Scientist: The target is a CS1 type fimbrial major subunit from Pinirhizobacter, possibly one domain of it: MKNHLVAACIVAILSTTGANAAPVRQTIDVSVTVPAETFYVKPQLGWPQSPIQIAYDPVAKSFDTYKLALQVKNTVKNVTAELAFDPVLTEDNSAQTLALAVSIGGKKLDQTPVPIHTKDPNEKVYQLEITSDVKAPKVGNYLGSVSLVFDEVDPPVPEKP

The starting design is this 63-residue minibinder: DNPDFYFEAPFRTPKGLVIIIYAGARTEEELRREQERVIEELARRYGIDRERLREILERFRRQ

Here is the predicted structure of the unmutated complex.
Amino acid sequence: MKNHLVAACIVAILSTTGANAAPVRQTIDVSVTVPAETFYVKPQLGWPQSPIQIAYDPVAKSFDTYKLALQVKNTVKNVTAELAFDPVLTEDNSAQTLALAVSIGGKKLDQTPVPIHTKDPNEKVYQLEITSDVKAPKVGNYLGSVSLVFDEVDPPVPEKP
Amino acid sequence: DNPDFYFEAPFRTPKGLVIIIYAGARTEEELRREQERVIEELARRYGIDRERLREILERFRRQ
Repeated sequence: MKNHLVAACIVAILSTTGANAAPVRQTIDVSVTVPAETFYVKPQLGWPQSPIQIAYDPVAKSFDTYKLALQVKNTVKNVTAELAFDPVLTEDNSAQTLALAVSIGGKKLDQTPVPIHTKDPNEKVYQLEITSDVKAPKVGNYLGSVSLVFDEVDPPVPEKP
Repeated sequence: DNPDFYFEAPFRTPKGLVIIIYAGARTEEELRREQERVIEELARRYGIDRERLREILERFRRQ
């Protein structure tokens, strides 16, 4: 929860005036916070600043896992996640491919909607993980992308006989 | 030209909020090619106008 959300500070005119020329201070720190929407997905520590790299460790015979904590909030509806297309990297100079494995909150994603979040008044954090389970990958420069699509769905309506 | 980092700020489509994470690209040219592939795939899958998608994604690219 934002500790300086609109309420009190809105001193009513909170945001408004930018401080009437008075210096902003930490104790009365004016933190203008735009109220959170009822639905958002954002990274806890920022989106990656460059294309991610998922390195293969030949000693461990496994790929590293890229991890990103996602903050998800939806106070009124459930949230599903899906991949817009198969998570496959391609090698520039050949027909070689490298399939990735993508999960959120431990749930594997594919091109069909997967429930990841039940409506909740509070924001929740889910780990996005991107790796590969390919064994003995061929050497090469693989590139591509992962497109995540988050949708709202109405919670199941209890059926009363 | 050095690769600018793309913030994959969610953008709304008829299907939902979309977030794109690029992987492996090491040059501006590689990144631009992947961006075009993404535009093509999203347009095909969700019926979104390619030019509109390009405009949305360009706000994260300095061209």

How does it sit?

Colleague: Every structure and binding effect here is a computed prediction, not a measurement. The binder's second strand pairs with the target's strand from Gly144 to Phe150, through the backbones of binder Leu17, Ile19, Ile21 and Ala23. Its first helix lies across the target's Ser145, Phe85, Ala84 and Glu82, while binder Phe5 and Phe7 rest on the target's Trp47. This design is our first template, meaning the best so far. Changes are always to the binder, and the contact partners I name belong to the target.

Scientist: True or false: K15F, L17W, R45S and Y46K together favor binding.

Colleague: False; predicted binding is about the same, so the template stays. Positions 15 and 45 lose their salt bridges to Glu82, but Lys46 forms one. Phe15 reaches Val149, and Trp17 keeps leucine's contacts. Gains and losses may cancel.

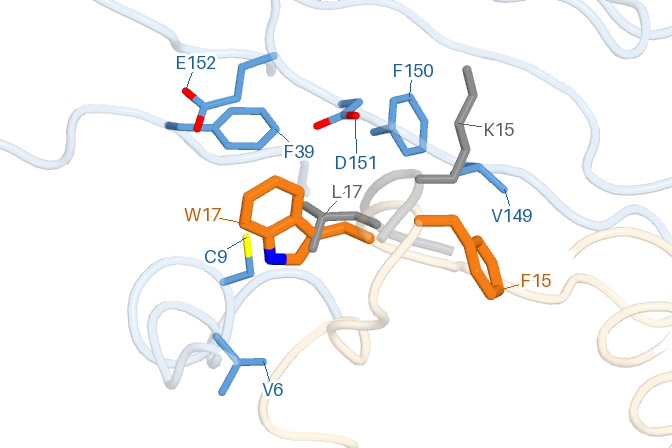
L17W and K15F near target Phe39, Val149 and Phe150, with old side chains gray, new ones orange and target residues blue. Dashes in these pictures mark polar contacts in a single prediction; the text goes by what most predictions agree on, which may be fewer bonds.

Scientist: Do E8V, I20V, G24N and R45K make the binder stickier?

Colleague: Yes, it is predicted to be stickier. Val8 lies against Trp47 and Pro48, where glutamate had no steady partner. Asn24 adds hydrogen bonds to the backbones of Ile54 and Tyr142 and touches Leu143. Val20 remains marginal, and Lys45 lacks arginine's salt bridge. Positions 8 and 24 look helpful, though neither is isolated. All four enter the template.

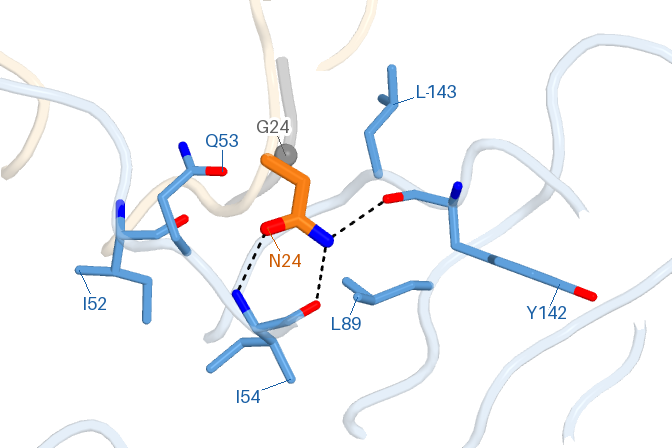
G24N near target Ile52, Ile54, Tyr142 and Leu143, with the old binder laid onto the new pose.

Scientist: How do Y22D and E34G change binding?

Colleague: They sharply erode predicted binding. On the second strand, Asp22 loses tyrosine's backbone bond to Ile52 and its contact with Ser145. In the helix, Gly34 has no side chain to replace glutamate's hydrogen bonds to Ser145. Both plausibly loosen the same patch.

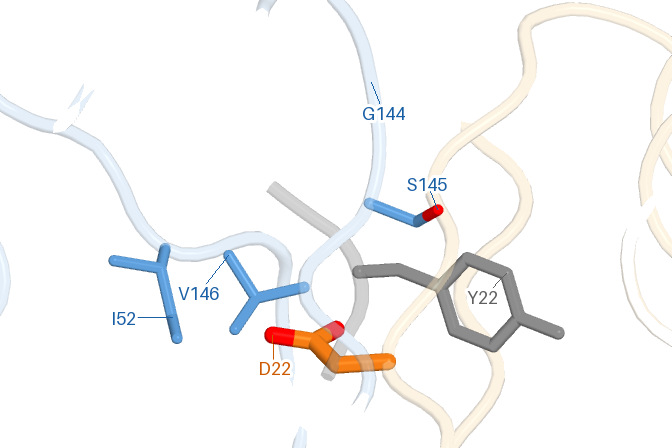
Y22D near target Ile52, Gly144, Ser145 and Val146.

Scientist: True or false: F7H, I19N, N24F and R33Y favor binding.

Colleague: False; the prediction is far worse. Phe24 finds hydrophobic partners, including Leu89 and Leu100, but loses asparagine's hydrogen bonds. Asn19 puts a polar group against Trp47 and Phe150, which is probably costly. His7 moves onto Trp47, and Tyr33 only grazes Leu143.

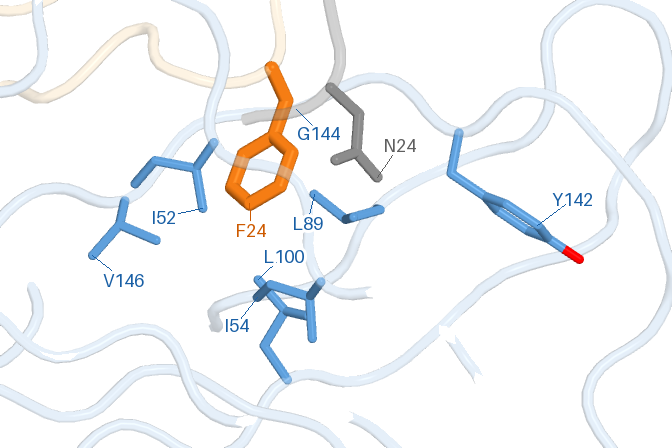
N24F near target Ile52, Ile54, Leu89 and Leu100.

Scientist: Does Y6F make it stickier?

Colleague: No, about equally sticky in the model. Neither ring on the first strand has a steady target contact in this pose, so the hydroxyl seems to matter little. The template keeps Tyr6.

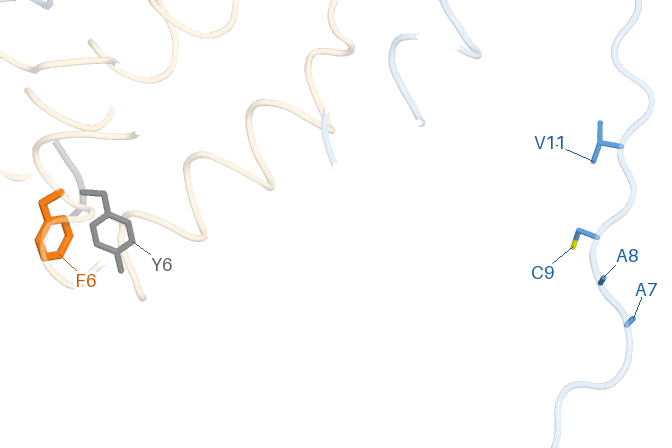
Y6F with target Ala7, Ala8, Cys9 and Val11.

Scientist: What do V8I, G16P, Y22K and E41K do?

Colleague: They greatly weaken predicted binding, and the model cannot place the binder reliably. The template's contacts from Val8 to Trp47, Tyr22 to Ser145 and Glu41 to Phe85 therefore have nothing to be compared with. Proline lacks a backbone NH and could disturb the pairing strand, but that is conjecture.

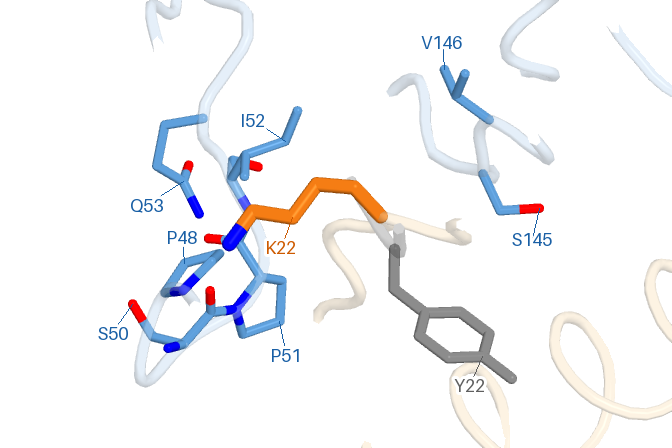
Y22K near target Pro51, Ile52 and Ser145, with the variant laid onto the earlier design's pose.

Scientist: True or false: R33Y, E34T, K45M and E55V favor binding.

Colleague: False; they are predicted to disfavor it strongly. Thr34 still touches Gly144 but loses the hydrogen bonds to Ser145, and Met45 loses the one to Gln111. Tyr33 and Val55 contribute little contact. The helix may need those polar anchors.

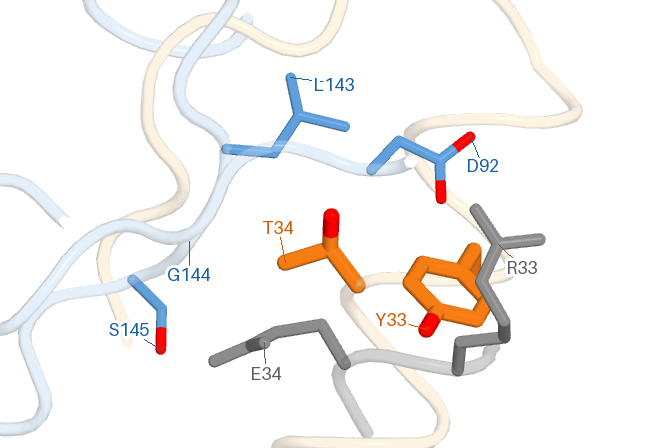
E34T and R33Y near target Asp92, Leu143, Gly144 and Ser145.

Scientist: Do F7Y, P10R, I19V and Y46F make it stickier?

Colleague: No, much less sticky by prediction. Val19 touches Val149 instead of Trp47 and Phe150, and loses its backbone bond to Leu148. Tyr7 lets go of the loop from Gln49 to Pro51, and Phe46 cannot hydrogen-bond to Glu82. Arg10 still meets Trp47. Any of these losses could contribute.

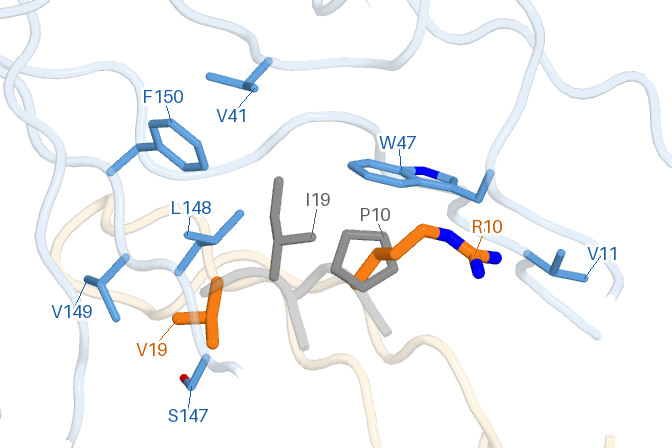
I19V and P10R near target Trp47, Leu148, Val149 and Phe150.

Scientist: How does R62M change binding?

Colleague: It erodes predicted binding. Neither residue, at the end of the second helix, has a steady target contact. The pose shifts, but the contacts don't explain the loss.

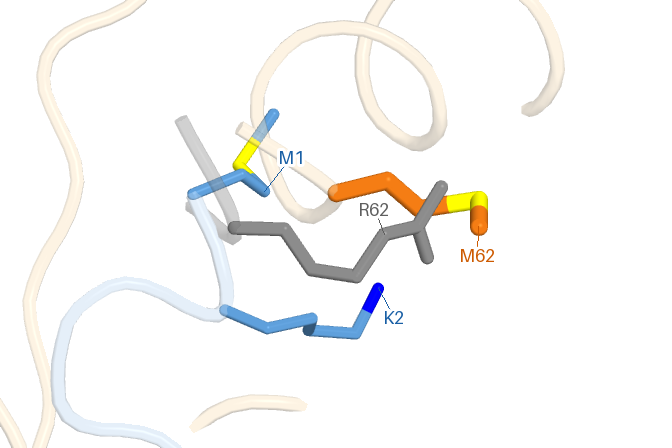
R62M with target Met1 and Lys2.

Scientist: True or false: Y22A, N24D, E41V and Y46F favor binding.

Colleague: False; computed binding is far worse. Ala22 and Asp24 switch backbone partners from Ile52 to Val146 and Gly144, suggesting that the strand slips. Alanine offers little to bury there. Val41 adds contact with Ala84, while Phe46 loses the hydrogen bond to Glu82.

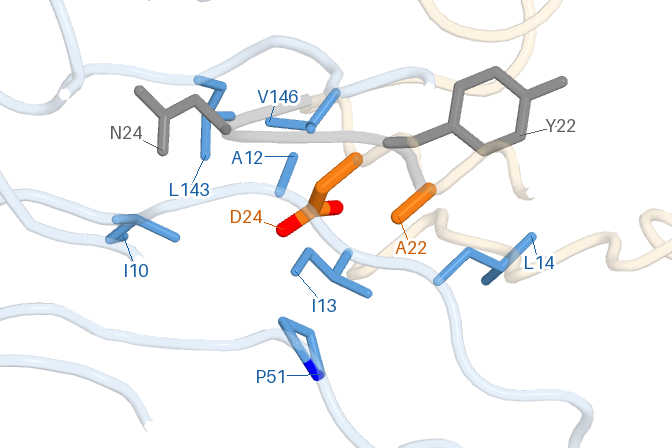
N24D and Y22A near target Pro51, Leu143 and Val146, with the old binder laid onto the new pose.

Scientist: Does P3S make it stickier?

Colleague: Yes, stickier in the prediction, and Ser3 joins the template. It sits in the opening loop and only brushes Pro51, where proline had no steady contact, so the benefit is probably indirect. The pose shifts: Asn24 reaches Pro51 and Arg26 reaches Leu143. The second strand now pairs one residue along, with Val18 opposite Phe150 and Tyr22 opposite Val146. Side chains alternate along a strand, so a different set faces inward.

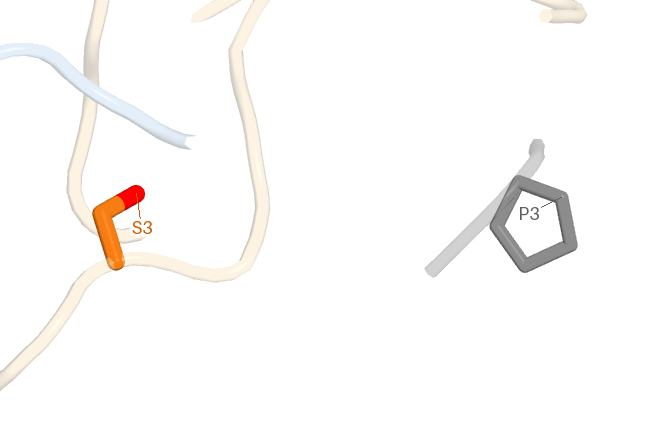
P3S, with the old binder laid onto the new pose and no target residue close enough to draw.

Scientist: What does P10A do to binding?

Colleague: It erodes it severely in the model. Proline's ring on the first strand rests against Trp47, which alanine hardly reaches. Binder Tyr22 also loses Trp47 and Leu128, so Pro10 may help hold that cluster together.

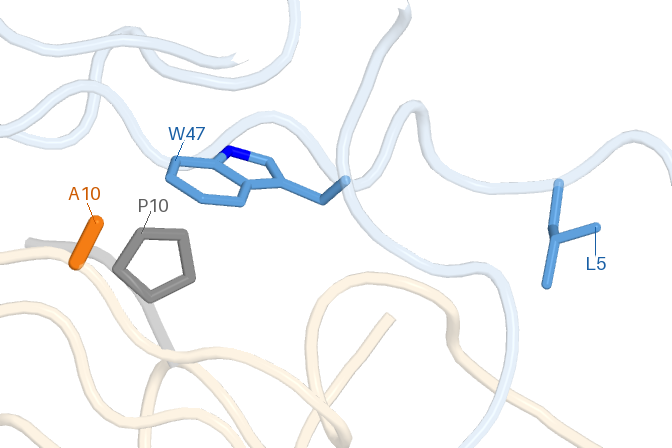
P10A with target Trp47 and Leu5.

Scientist: True or false: E30K and Y46A favor binding.

Colleague: False; the predicted loss is large. Lys30 turns a like-charge encounter with Asp92 into a salt bridge, but Ala46 gives up tyrosine's hydrogen bond to Glu82 and its cover over Ala84 and Val149. Val18 also loses its pairing with Phe150. Losing the ring probably outweighs the better charge match.

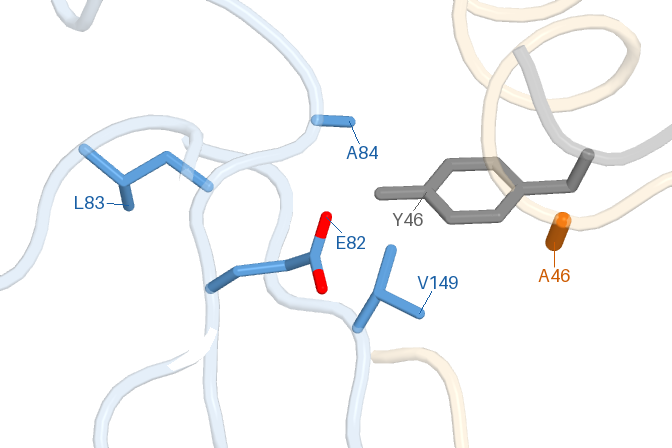
Y46A near target Glu82, Leu83, Ala84 and Val149.

Scientist: Do V18I and Y22F make it stickier?

Colleague: Yes, it is expected to be stickier, and both enter the template. Ile18 keeps Phe39 and Phe150 and adds Tyr40 and Val41. Phe22 keeps Trp47, Pro48, Ile52 and Leu128 and adds Leu68 and Leu148. A ring without a hydroxyl plausibly suits that oily pocket, though the two changes aren't separated.

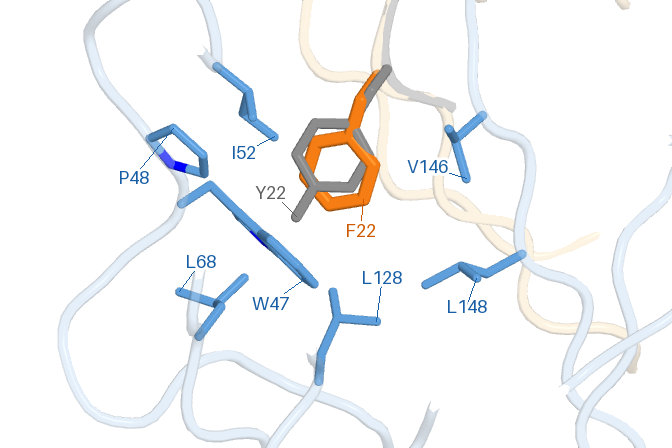
Y22F among target Trp47, Ile52, Leu68, Leu128 and Leu148.

Scientist: How do N24G and R26K change binding?

Colleague: They greatly reduce predicted binding. Gly24 loses the hydrogen bonds to Ile52 and Gly144. In the following loop, Lys26 keeps the charge but trades arginine's salt bridge with Asp92 for a contact with Asn141. Leu17 pairs with Phe150 again, suggesting that the strand slides back.

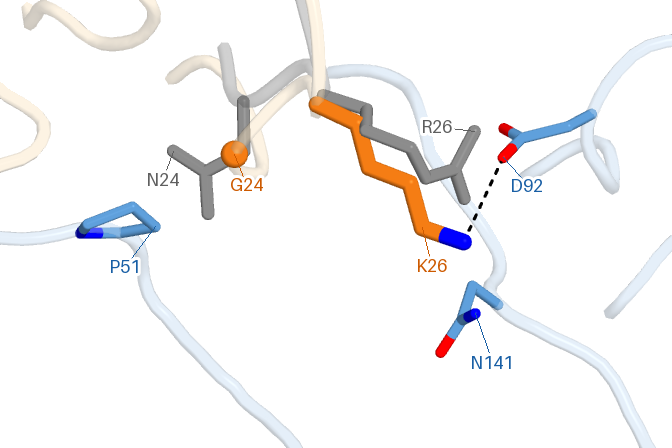
N24G and R26K near target Pro51, Asp92 and Asn141, with the old binder laid onto the new pose.

Scientist: True or false: Y6R, I19V, R26E and E34K favor binding.

Colleague: False; the model strongly disfavors them. Arg6 keeps the contacts tyrosine now makes from Gln49 to Pro51, and Val19 still touches Val149. The charge reversals are likelier causes: Glu26 sits beside the negative Asp92, and Lys34 loses the hydrogen bonds to Ser145.

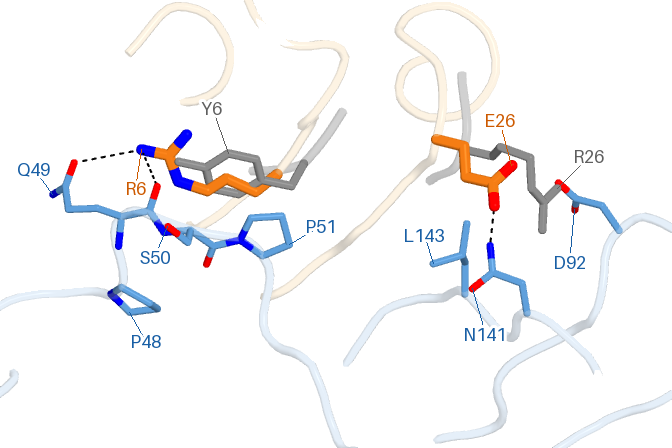
Y6R and R26E near target Gln49, Pro51, Asp92 and Asn141.

Scientist: Do V8D, L17R, I19V and V20L make it stickier?

Colleague: No, far less sticky as modelled. Arg17 gains a salt bridge with Asp151, Leu20 adds Phe150, and Val19 keeps Val149. But Asp8 abandons Trp47 and Pro48, a nonpolar patch poorly suited to a carboxylate. That is a plausible cause, though not an isolated one.

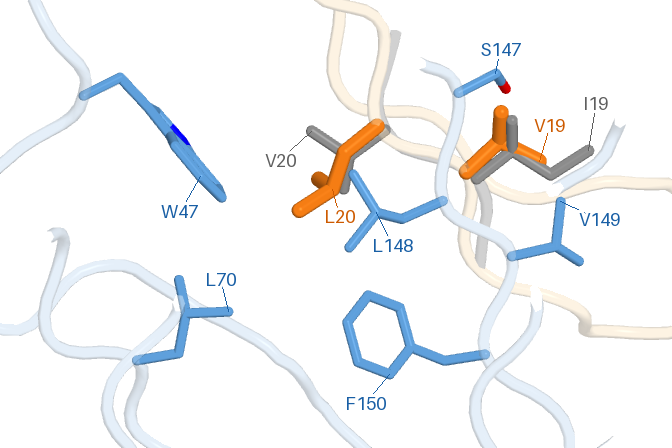
V20L and I19V near target Trp47, Leu148, Val149 and Phe150.

Scientist: What does K45S do?

Colleague: It sharply erodes predicted binding. In this template, Lys45 forms a salt bridge with Glu82 and hydrogen-bonds to the backbones of Leu83 and Gln111. Serine seems too short, and the strand pairing shifts too. Ser45 was tolerated in the first round, perhaps because Lys46 supplied the salt bridge.

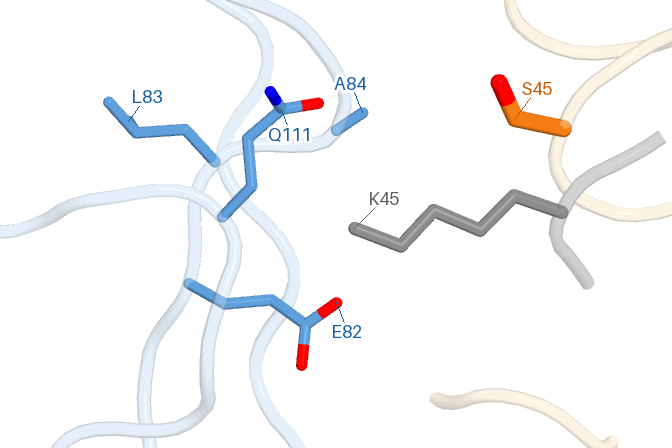
K45S near target Glu82, Leu83, Ala84 and Gln111.

Scientist: Which design comes out best overall?

Colleague: The one carrying P3S, E8V, V18I, I20V, Y22F, G24N and R45K. It is predicted to bind far better than the start, with a confidently modelled interface.

Its sequence is: DNSDFYFVAPFRTPKGLIIVIFANARTEEELRREQERVIEELARKYGIDRERLREILERFRRQ

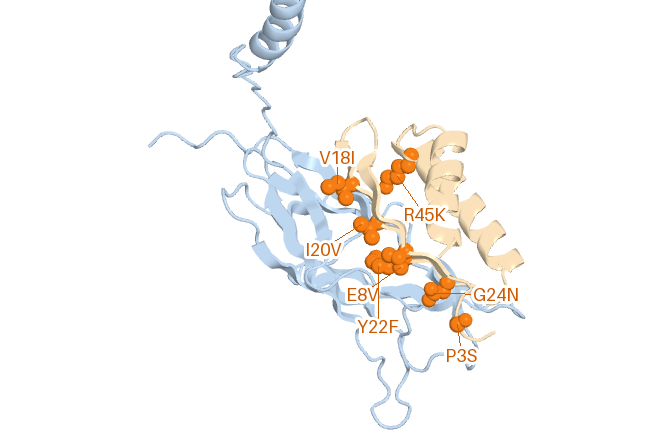
The whole final complex, with the target pale blue, the binder pale orange and side chains that differ from the start as orange spheres.

Scientist: So what does this target want from a binder?

Colleague: The predictions favor a strand paired with the target's Gly144 to Phe150, with binder Ile18, Val20 and Phe22 filling the hydrophobic groove and Asn24 hydrogen-bonding at its end. Binder Val8 and Pro10 give nonpolar cover to the target's Trp47. Around that core they favor long polar side chains: Arg26 for the target's Asp92, Glu34 for its Ser145, and Lys45 and Tyr46 for its Glu82.

They disfavor shrinking binder positions 10 or 45 and, on the evidence of combined changes, putting charge at 8 or 22, trimming 24, 34 or 46, or reversing the charge at 26 or 34. A new salt bridge is not expected to make up for lost packing and strand pairing.